# Design review: a minibinder against a Jiangella DUF5615 protein

The target was the DUF5615 domain-containing protein from Jiangella.

Target sequence: MKFLLDENISHRLCPSLKAAGHDAVHVSEIGLASTDDSVIVARALADGSVVVSCDHDFVQLLYASGASMPSLLLTREVDTLTSTELAELICPRCRASSRNSWMPGPIATLTPDRVRVRPLPLRPITSGTTR

Starting binder sequence: SDTDDIYDLFDDLMIDMNIAFVEVKRRFPKRRALREFRRFYRNAVRRLTRAARRKGSAAARRALRRLLRQLLRYFRKLMRRLRRMPNQ

Computed backbone of the complex, before any changes:
């Protein structure tokens, strides 16, 4: 899988994800540090990347646009983990998701103990079906 | 899966609060309602974060689960009302 790491994620996660056989780029490596979140989302869509962040502002962007992509991986309560430990939480979930080539992106919230998945798009189209 | 898991409810609530914030901003960008919603949003996040960090009794965890469910219902009801209103 391809990951685009937001500024609030340690760039040291990149080599850990690459060691597990994934592609990973931090926004600082491509000149997108301190850039609007909308530019980061557009880059991830163009590259087929999953955005990784701890900032829920990306949820607002994906909701507002009605987009089905890119996938968003939100981290919560992971600041005590090393980048290697965080990669070990991420990588098993990504392989299960990537078996079907590119899939419509979920929002995944990852804590040390579990993952919670919410489908995209976030806008309900009809009767307000809950998850 | 266990739908009573406090973490699942908290994560769902965080997403639903952000969705509601977008719709409130679209409809009430400069009105008292937007200021009141922002205050409610910040206070709710702060209370939930504090409650999630307190490892209390089983009764305290049940009360937190009830609060999270109530807040989820509130935001989903709010979203239905907002979607029926024109944007401004």
């Amino acid at each position: 899988m391809k990951f685009l790491l937001d500024e609030n994620i340690s760039h040291r996660l990149c080599p850990s994800l690459k060691a597990a056989g994934h592609d990973a780029v931090h926004v600082s490596e491509i000149g997108l540090a301190s850039t609007d979140d909308s530019v980061i989302v557009a880059r991830a869509l163009a590259d087929g990347s999953v955005v990784v962040s701890c900032d829920h502002d990306f949820v607002q962007l994906l909701y507002a646009s009605g987009a089905s992509m890119p996938s968003l991986l939100l981290t919560r309560e992971v600041d005590t983990l090393t980048s290697t430990e965080l990669a070990e939480l991420i990588c098993p979930r990504c392989r299960a998701s990537s078996r079907n080539s590119w899939m419509p992106g979920p929002i995944a919230t990852l804590t040390p103990d579990r993952v919670r998945v919410r489908p995209l798009p976030l806008r309900p189209i009809t009767s307000g079906t809950t998850r | 899966s266990d739908t009573d898991d406090i973490y699942d409810l908290f994560d769902d609530l965080m997403i639903d609060m952000n969705i509601a914030f977008v719709e409130v901003k679209r409809r009430f960008p400069k009105r008292r309602a937007l200021r009141e919603f922002r205050r409610f949003y910040r206070n709710a996040v702060r209370r939930l974060t504090r409650a999630a960090r307190r490892k209390g009794s089983a009764a305290a965890r049940r009360a937190l689960r009830r609060l999270l469910r109530q807040l989820l219902r509130y935001f989903r009801k709010l979203m239905r009302r907002l979607r029926r209103m024109p944007n401004q």

Every structure and effect on binding was predicted by computer, not measured.

## Mutant 1

The starting binder, serving as the first reference, received three replacements: Phe10 to Ile, Asp12 to Ser and Arg26 to Leu. Phe10 had rested against target Arg76, Asp12 had formed a salt bridge with target Arg116, and Arg26 had hydrogen-bonded to the backbone of target Ala64.

The result was a predicted loss. Ile10 and Ser12 only grazed the target, and Leu26 made no lasting contact. Any of the three missing interactions could have been responsible.

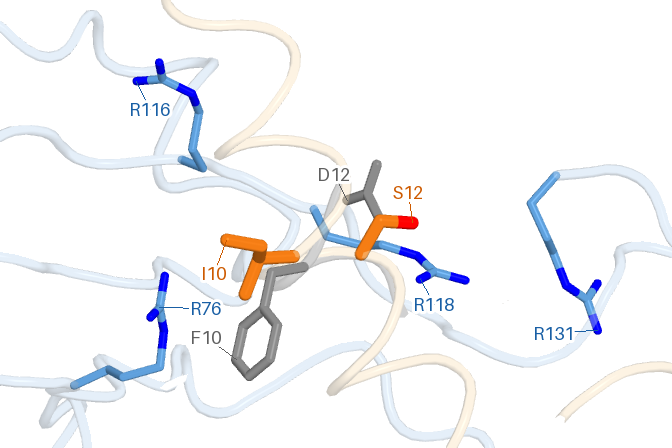
Binder Phe10 to Ile and Asp12 to Ser near target Arg76, Arg116 and Arg118, with old side chains gray, new ones orange and target residues blue. Each close-up shows one of several predicted models, with close polar atoms joined by dashes; the text goes by what most predictions agree on, which may be fewer bonds.

## Mutant 2

Binder Phe10, which lay against target Arg76, was changed to Trp, and Leu34, away from the interface in the second helix, to Met.

A predicted gain made this the reference. Trp10 reached target Glu77 as well as Arg76, while Met34 stayed out of contact. The larger ring probably covered more surface, although it was not tested alone.

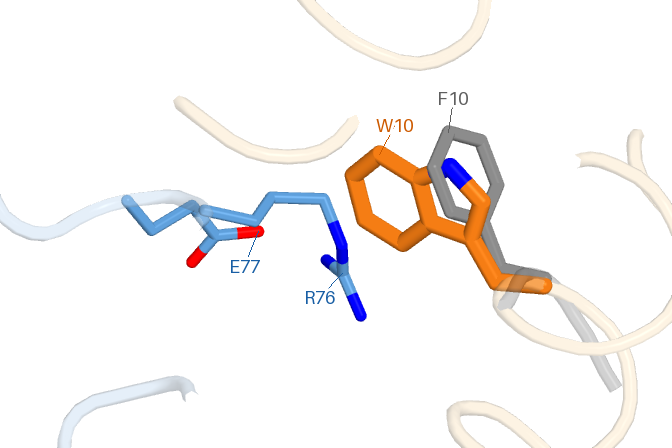
Binder Phe10 to Trp beside target Arg76 and Glu77.

## Mutant 3

The binder replacements were Ile15 to Glu and Arg76 to Glu. Ile15 had touched target Val59 and Arg118, and the binder's own Arg76 had touched target Arg131.

The predicted loss was large. Glu15 paired with target Arg118 but left Val59, and binder Asp8 and Asp16 lost salt bridges. The new acid may have competed with its neighbors while giving up hydrophobic contact.

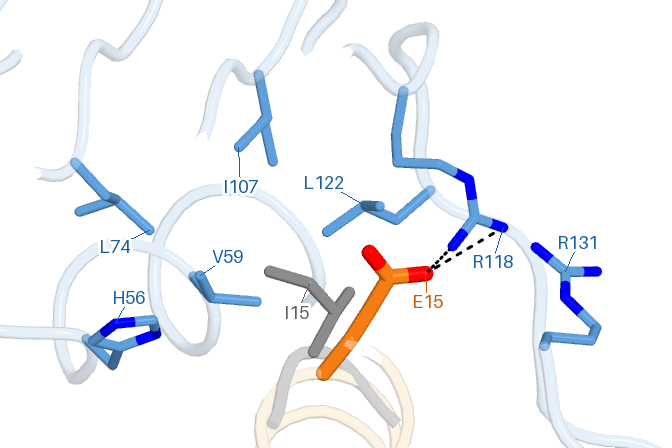
Binder Ile15 to Glu among target Val59, Leu74, Ile107, Arg118 and Leu122.

## Mutant 4

This mutant combined binder Asn18 to Gln with Ile19 to Glu. Asn18 had contacted target His56 and Val59 and hydrogen-bonded to Gln60, while Ile19 had nestled against target Tyr63, Leu122 and Ile125.

A large predicted loss followed. The binder could not be placed reliably, so its new contacts were unknown. A charge facing hydrophobic side chains at position 19 was the likelier cause, since Gln18 kept an amide.

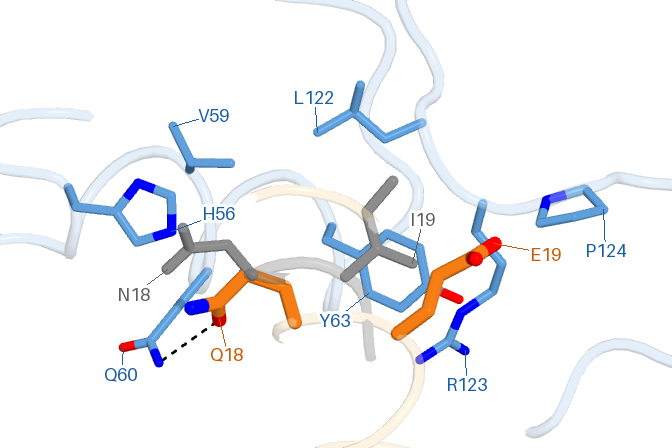
Binder Asn18 to Gln and Ile19 to Glu, with target His56, Gln60, Tyr63 and Leu122.

## Mutant 5

Binder Ile15, in contact with target Val59 and Arg118, was changed to Asp, and Phe75, which leaned on target Ile125, to Asn.

Together they gave a large predicted loss. The binder shifted, Asn75 disengaged, and Asp15 bridged to target Arg116 and Arg118 while binder Asp8 and Asp12 each lost a bridge. An acid here again seemed to redistribute charge pairs at the expense of packing.

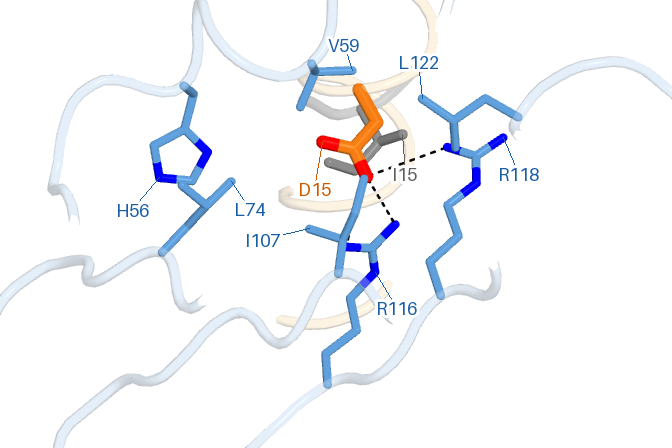
Binder Ile15 to Asp, with target Val59, Arg116 and Arg118.

## Mutant 6

The binder replacements were Tyr7 to Glu and Leu78 to Asn. Tyr7 had lain against target Arg114, and Leu78, in the third helix, had no stable partner.

This mutant showed a predicted gain and became the reference. In a shifted pose, Glu7 still touched target Arg114 and formed a salt bridge with Arg76, despite the nearby negative charge of Glu77. Binder Asn78 hydrogen-bonded to target Gln60. Either could have helped, with the acid plausibly suiting its arginine-rich surroundings.

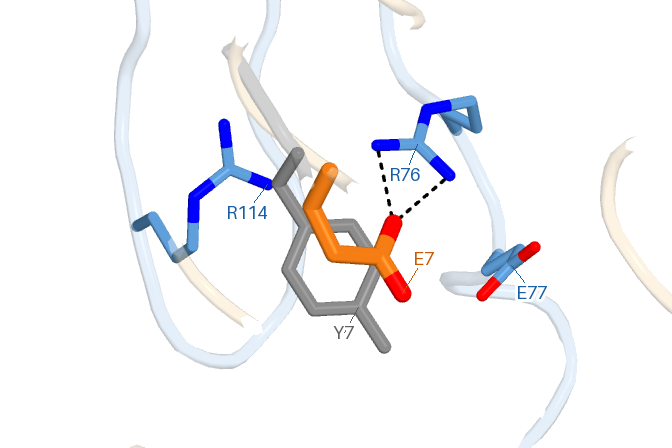
Binder Tyr7 to Glu near target Arg76, Glu77 and Arg114.

## Mutant 7

Binder Ile19 was changed to Lys and Lys77 to Ala. Ile19 had contacted target Tyr63, Leu122 and Ile125, and Lys77 had paired with target Asp55 and Asp57.

A loss was predicted. Lys19 kept target Tyr63 and Leu122 but not Ile125, and Ala77 could make neither salt bridge. Poorer hydrophobic packing and the missing charge pairs were both credible causes.

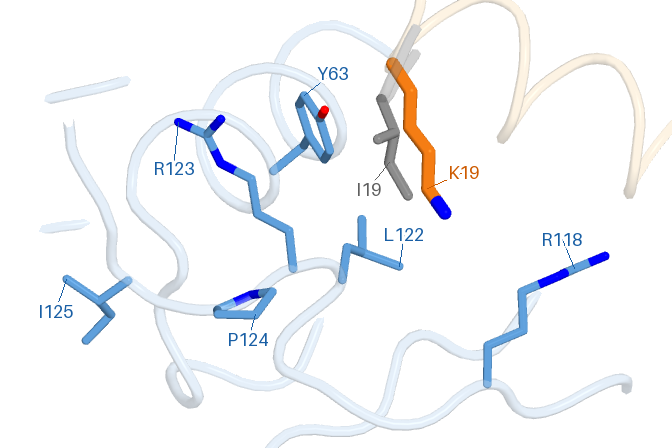
Binder Ile19 to Lys, with target Tyr63, Leu122 and Ile125.

## Mutant 8

Three binder replacements came together: Trp10 to Phe, Asn18 to Gln and Tyr74 to Glu. Trp10 had touched target Arg76, Asn18 had engaged target His56, Val59 and Gln60, and Tyr74 had only brushed that glutamine.

The combination brought a predicted gain and was carried forward as the reference. Phe10 and Gln18 kept their predecessors' partners, and Glu74 sat near the like charge of target Asp57. Binder Asp12 regained a bridge to target Arg118, but contacts at the replaced positions did not explain the gain.

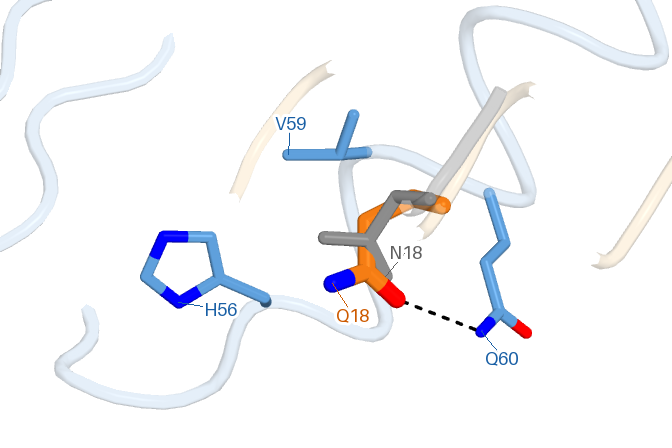
Binder Asn18 to Gln beside target His56, Val59 and Gln60.

## Mutant 9

The binder replacements were Asp4 to Arg, Glu23 to Tyr and Gln70 to Asp. Asp4 had grazed target Arg114, while Glu23 and Gln70 had hydrogen-bonded to target Tyr63 and Glu77, respectively.

The outcome was a large predicted loss. The binder moved, Tyr23 and Asp70 found no lasting partners, and Arg4 approached target Arg116. Charge repulsion and the lost hydrogen bonds may all have contributed.

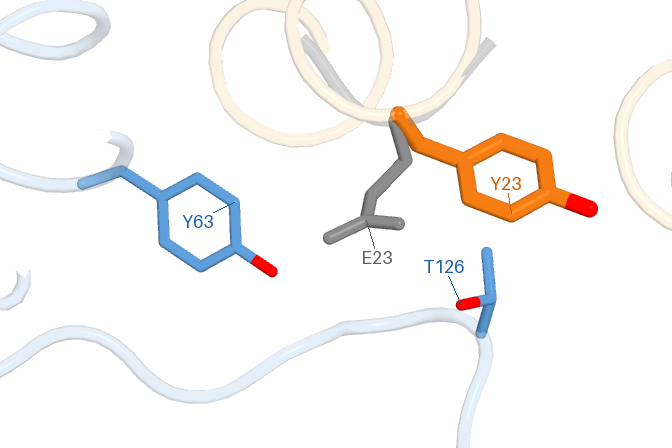
Binder Glu23 to Tyr, with target Tyr63 and Thr126.

## Mutant 10

Binder Asp11 to Leu was paired with Met14 to Leu. Asp11 had bridged to target Arg76 and Arg114 and touched Thr109 and Arg116, while Met14 had rested on target His56.

This produced a large predicted loss. Both leucines contacted the target, but the bridges from position 11 disappeared, as did the one from binder Glu7 to target Arg76. Nonpolar contact apparently could not substitute for an acid among these arginines.

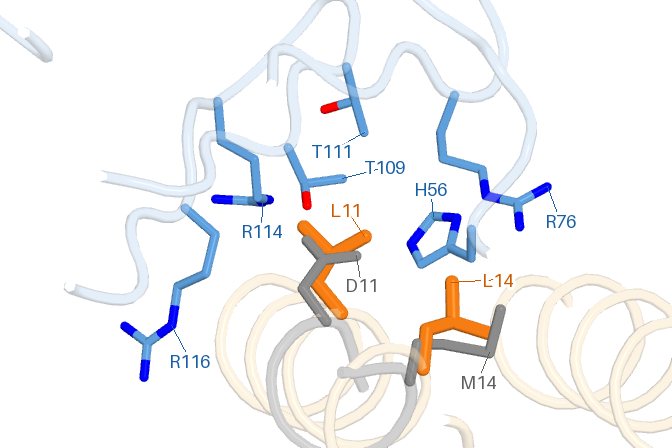
Binder Asp11 to Leu and Met14 to Leu near target His56, Arg76, Arg114 and Arg116.

## Mutant 11

Binder Glu7 was returned to Tyr and Gln18 to Asn. Glu7 had paired with target Arg76 and Arg114, and Gln18 had contacted target His56, Val59 and Gln60.

The reversal gave a predicted loss. As the pose shifted, Tyr7 lay against target Arg76, Thr111 and Pro112, and Asn18 left target His56 but kept its hydrogen bond. The missing salt bridges were the likely cause, consistent with mutant 6.

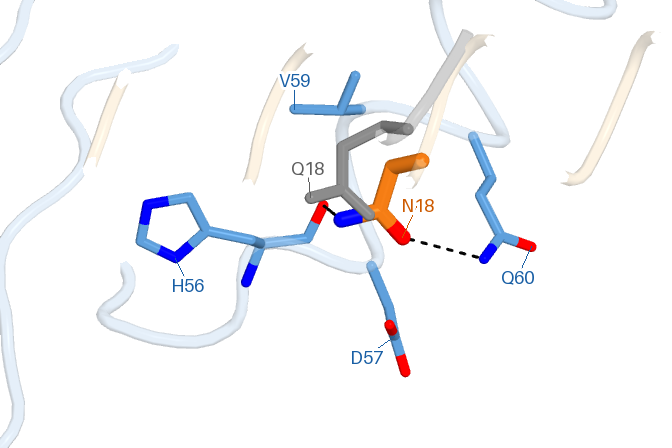
Binder Gln18 to Asn, with target His56, Asp57, Val59 and Gln60.

## Mutant 12

The binder replacements were Met14 to Lys and Gln18 to Asn. Both old residues had touched target His56, with Gln18 also reaching target Val59 and Gln60.

Predicted binding was essentially unchanged, and the reference was kept. Both new residues retained those partners, suggesting that lysine's long carbon chain could stand in for methionine and that either amide suited position 18.

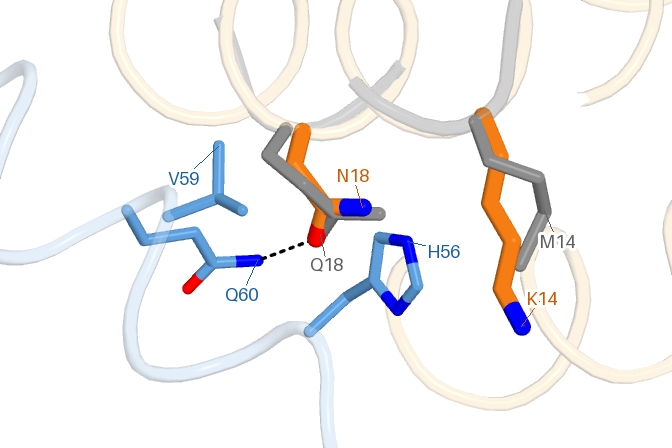
Binder Met14 to Lys and Gln18 to Asn beside target His56, Val59 and Gln60.

## Mutant 13

This mutant changed binder Asp11 to Tyr, Asp12 to Asn and Glu74 to Gln. Asp11 had paired with target Arg76 and Arg114, Asp12 with target Arg116 and Arg118, and Glu74 had sat near target Asp57.

A large loss was predicted. In an altered pose, Tyr11 lay across target Arg76, Thr109, Thr111 and Arg116, Asn12 scarcely reached target Arg118, and Gln74 was out of contact. Losing the aspartates' bridges probably outweighed any relief of repulsion at position 74.

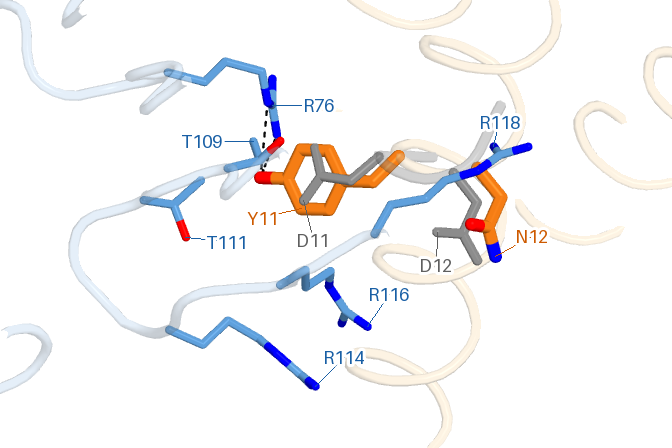
Binder Asp11 to Tyr and Asp12 to Asn among target Arg76, Arg114, Arg116 and Arg118.

## Mutant 14

The binder replacements were Ile15 to Tyr, Phe21 to Leu and Arg39 to Met. Ile15 had contacted target Val59, Arg118 and Leu122, Phe21 had leaned on target Gln60, and Arg39 had no stable partner.

Neither gain nor loss was predicted, so the reference stood. Tyr15 lay against target Ile107 and Arg118 and hydrogen-bonded to Thr109 and the Arg116 backbone. Leu21 only skimmed target Gln60, and Met39 stayed clear. Tyrosine's new interactions may have offset those given up.

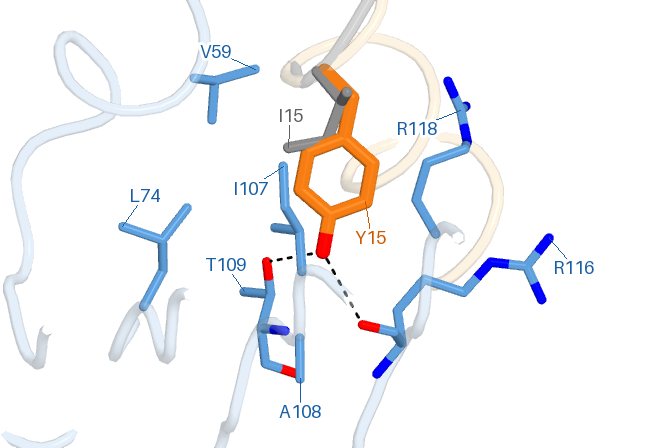
Binder Ile15 to Tyr, with target Ile107, Thr109, Arg116 and Arg118.

## Mutant 15

Binder Ile15 was changed to Val and Asp16 to Ser. Ile15 had touched target Val59, Arg118 and Leu122, while Asp16 had bridged to that arginine and touched target Ile125.

The pair caused a large predicted loss. The binder shifted, Val15 reached only target Arg118, and Ser16 lost contact. Valine may have been too short, but its effect could not be separated from removal of the acid.

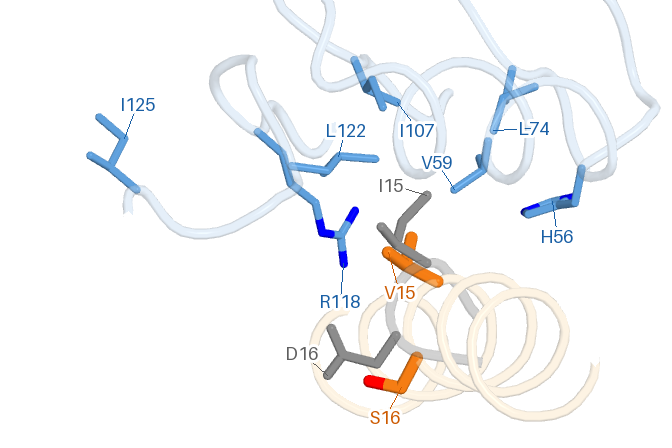
Binder Ile15 to Val and Asp16 to Ser near target Val59, Arg118, Leu122 and Ile125.

## Mutant 16

The binder replacements were Gln18 to Asn and Asn78 to Leu. Both old residues had hydrogen-bonded to target Gln60.

Predicted binding stayed about level, and neither replacement was adopted. Asn18 preserved its hydrogen bond, whereas Leu78 made only glancing contact. The bond from position 78 therefore seemed dispensable, although it was never tested alone.

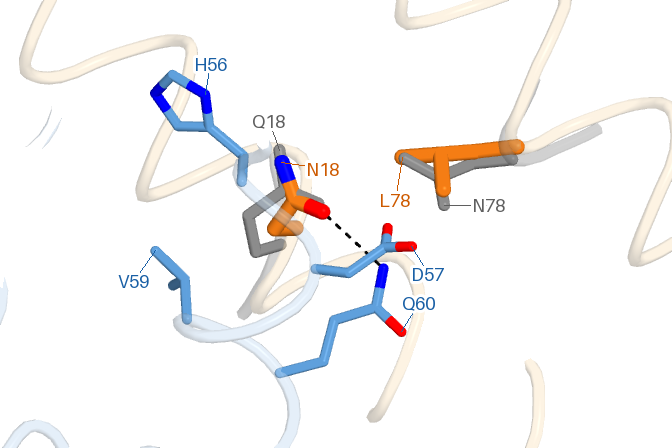
Binder Gln18 to Asn and Asn78 to Leu, with target His56, Asp57, Val59 and Gln60.

## The final design

Mutant 8 was the best design overall, with a large predicted gain over the start and a confidently modelled interface. It carried Tyr7 to Glu, Asn18 to Gln, Leu34 to Met, Tyr74 to Glu and Leu78 to Asn, with position 10 back at Phe.

Final binder sequence: SDTDDIEDLFDDLMIDMQIAFVEVKRRFPKRRAMREFRRFYRNAVRRLTRAARRKGSAAARRALRRLLRQLLREFRKNMRRLRRMPNQ

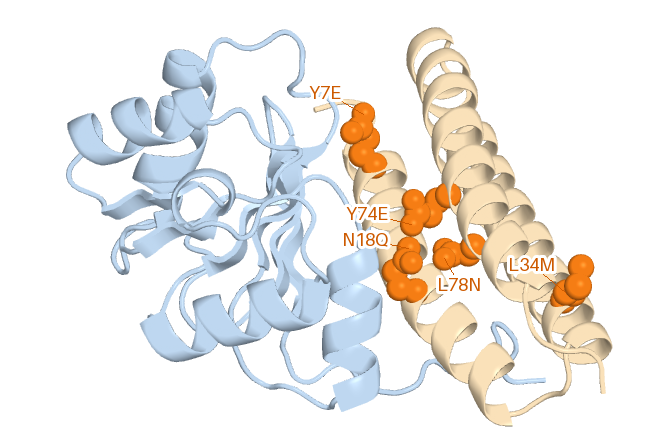
The final complex, with the target pale blue, the binder pale orange and side chains differing from the start as orange spheres.

## What the predictions favored

The binder's first helix carried most of the interface. The predictions favored acids at positions 7, 8, 11, 12 and 16, facing target Arg76, Arg114, Arg116 and Arg118. They also favored isoleucines at binder positions 15 and 19, against target Val59, Tyr63, Leu122 and Ile125, with Tyr tolerated at 15.

Around these, the favored binders had an aromatic ring at 10, a long side chain at 14, either amide at 18 for target Gln60, and Val22 and Glu23 against target Tyr63. The third helix added polar contacts, including Lys77 opposite target Asp55 and Asp57.

Because replacements were always combined, the warnings for single positions remained inferences. The predictions argued against removing acids from the arginine-facing stretch, especially Asp11, against an acid or a shorter side chain at 15, and against either charge at 19.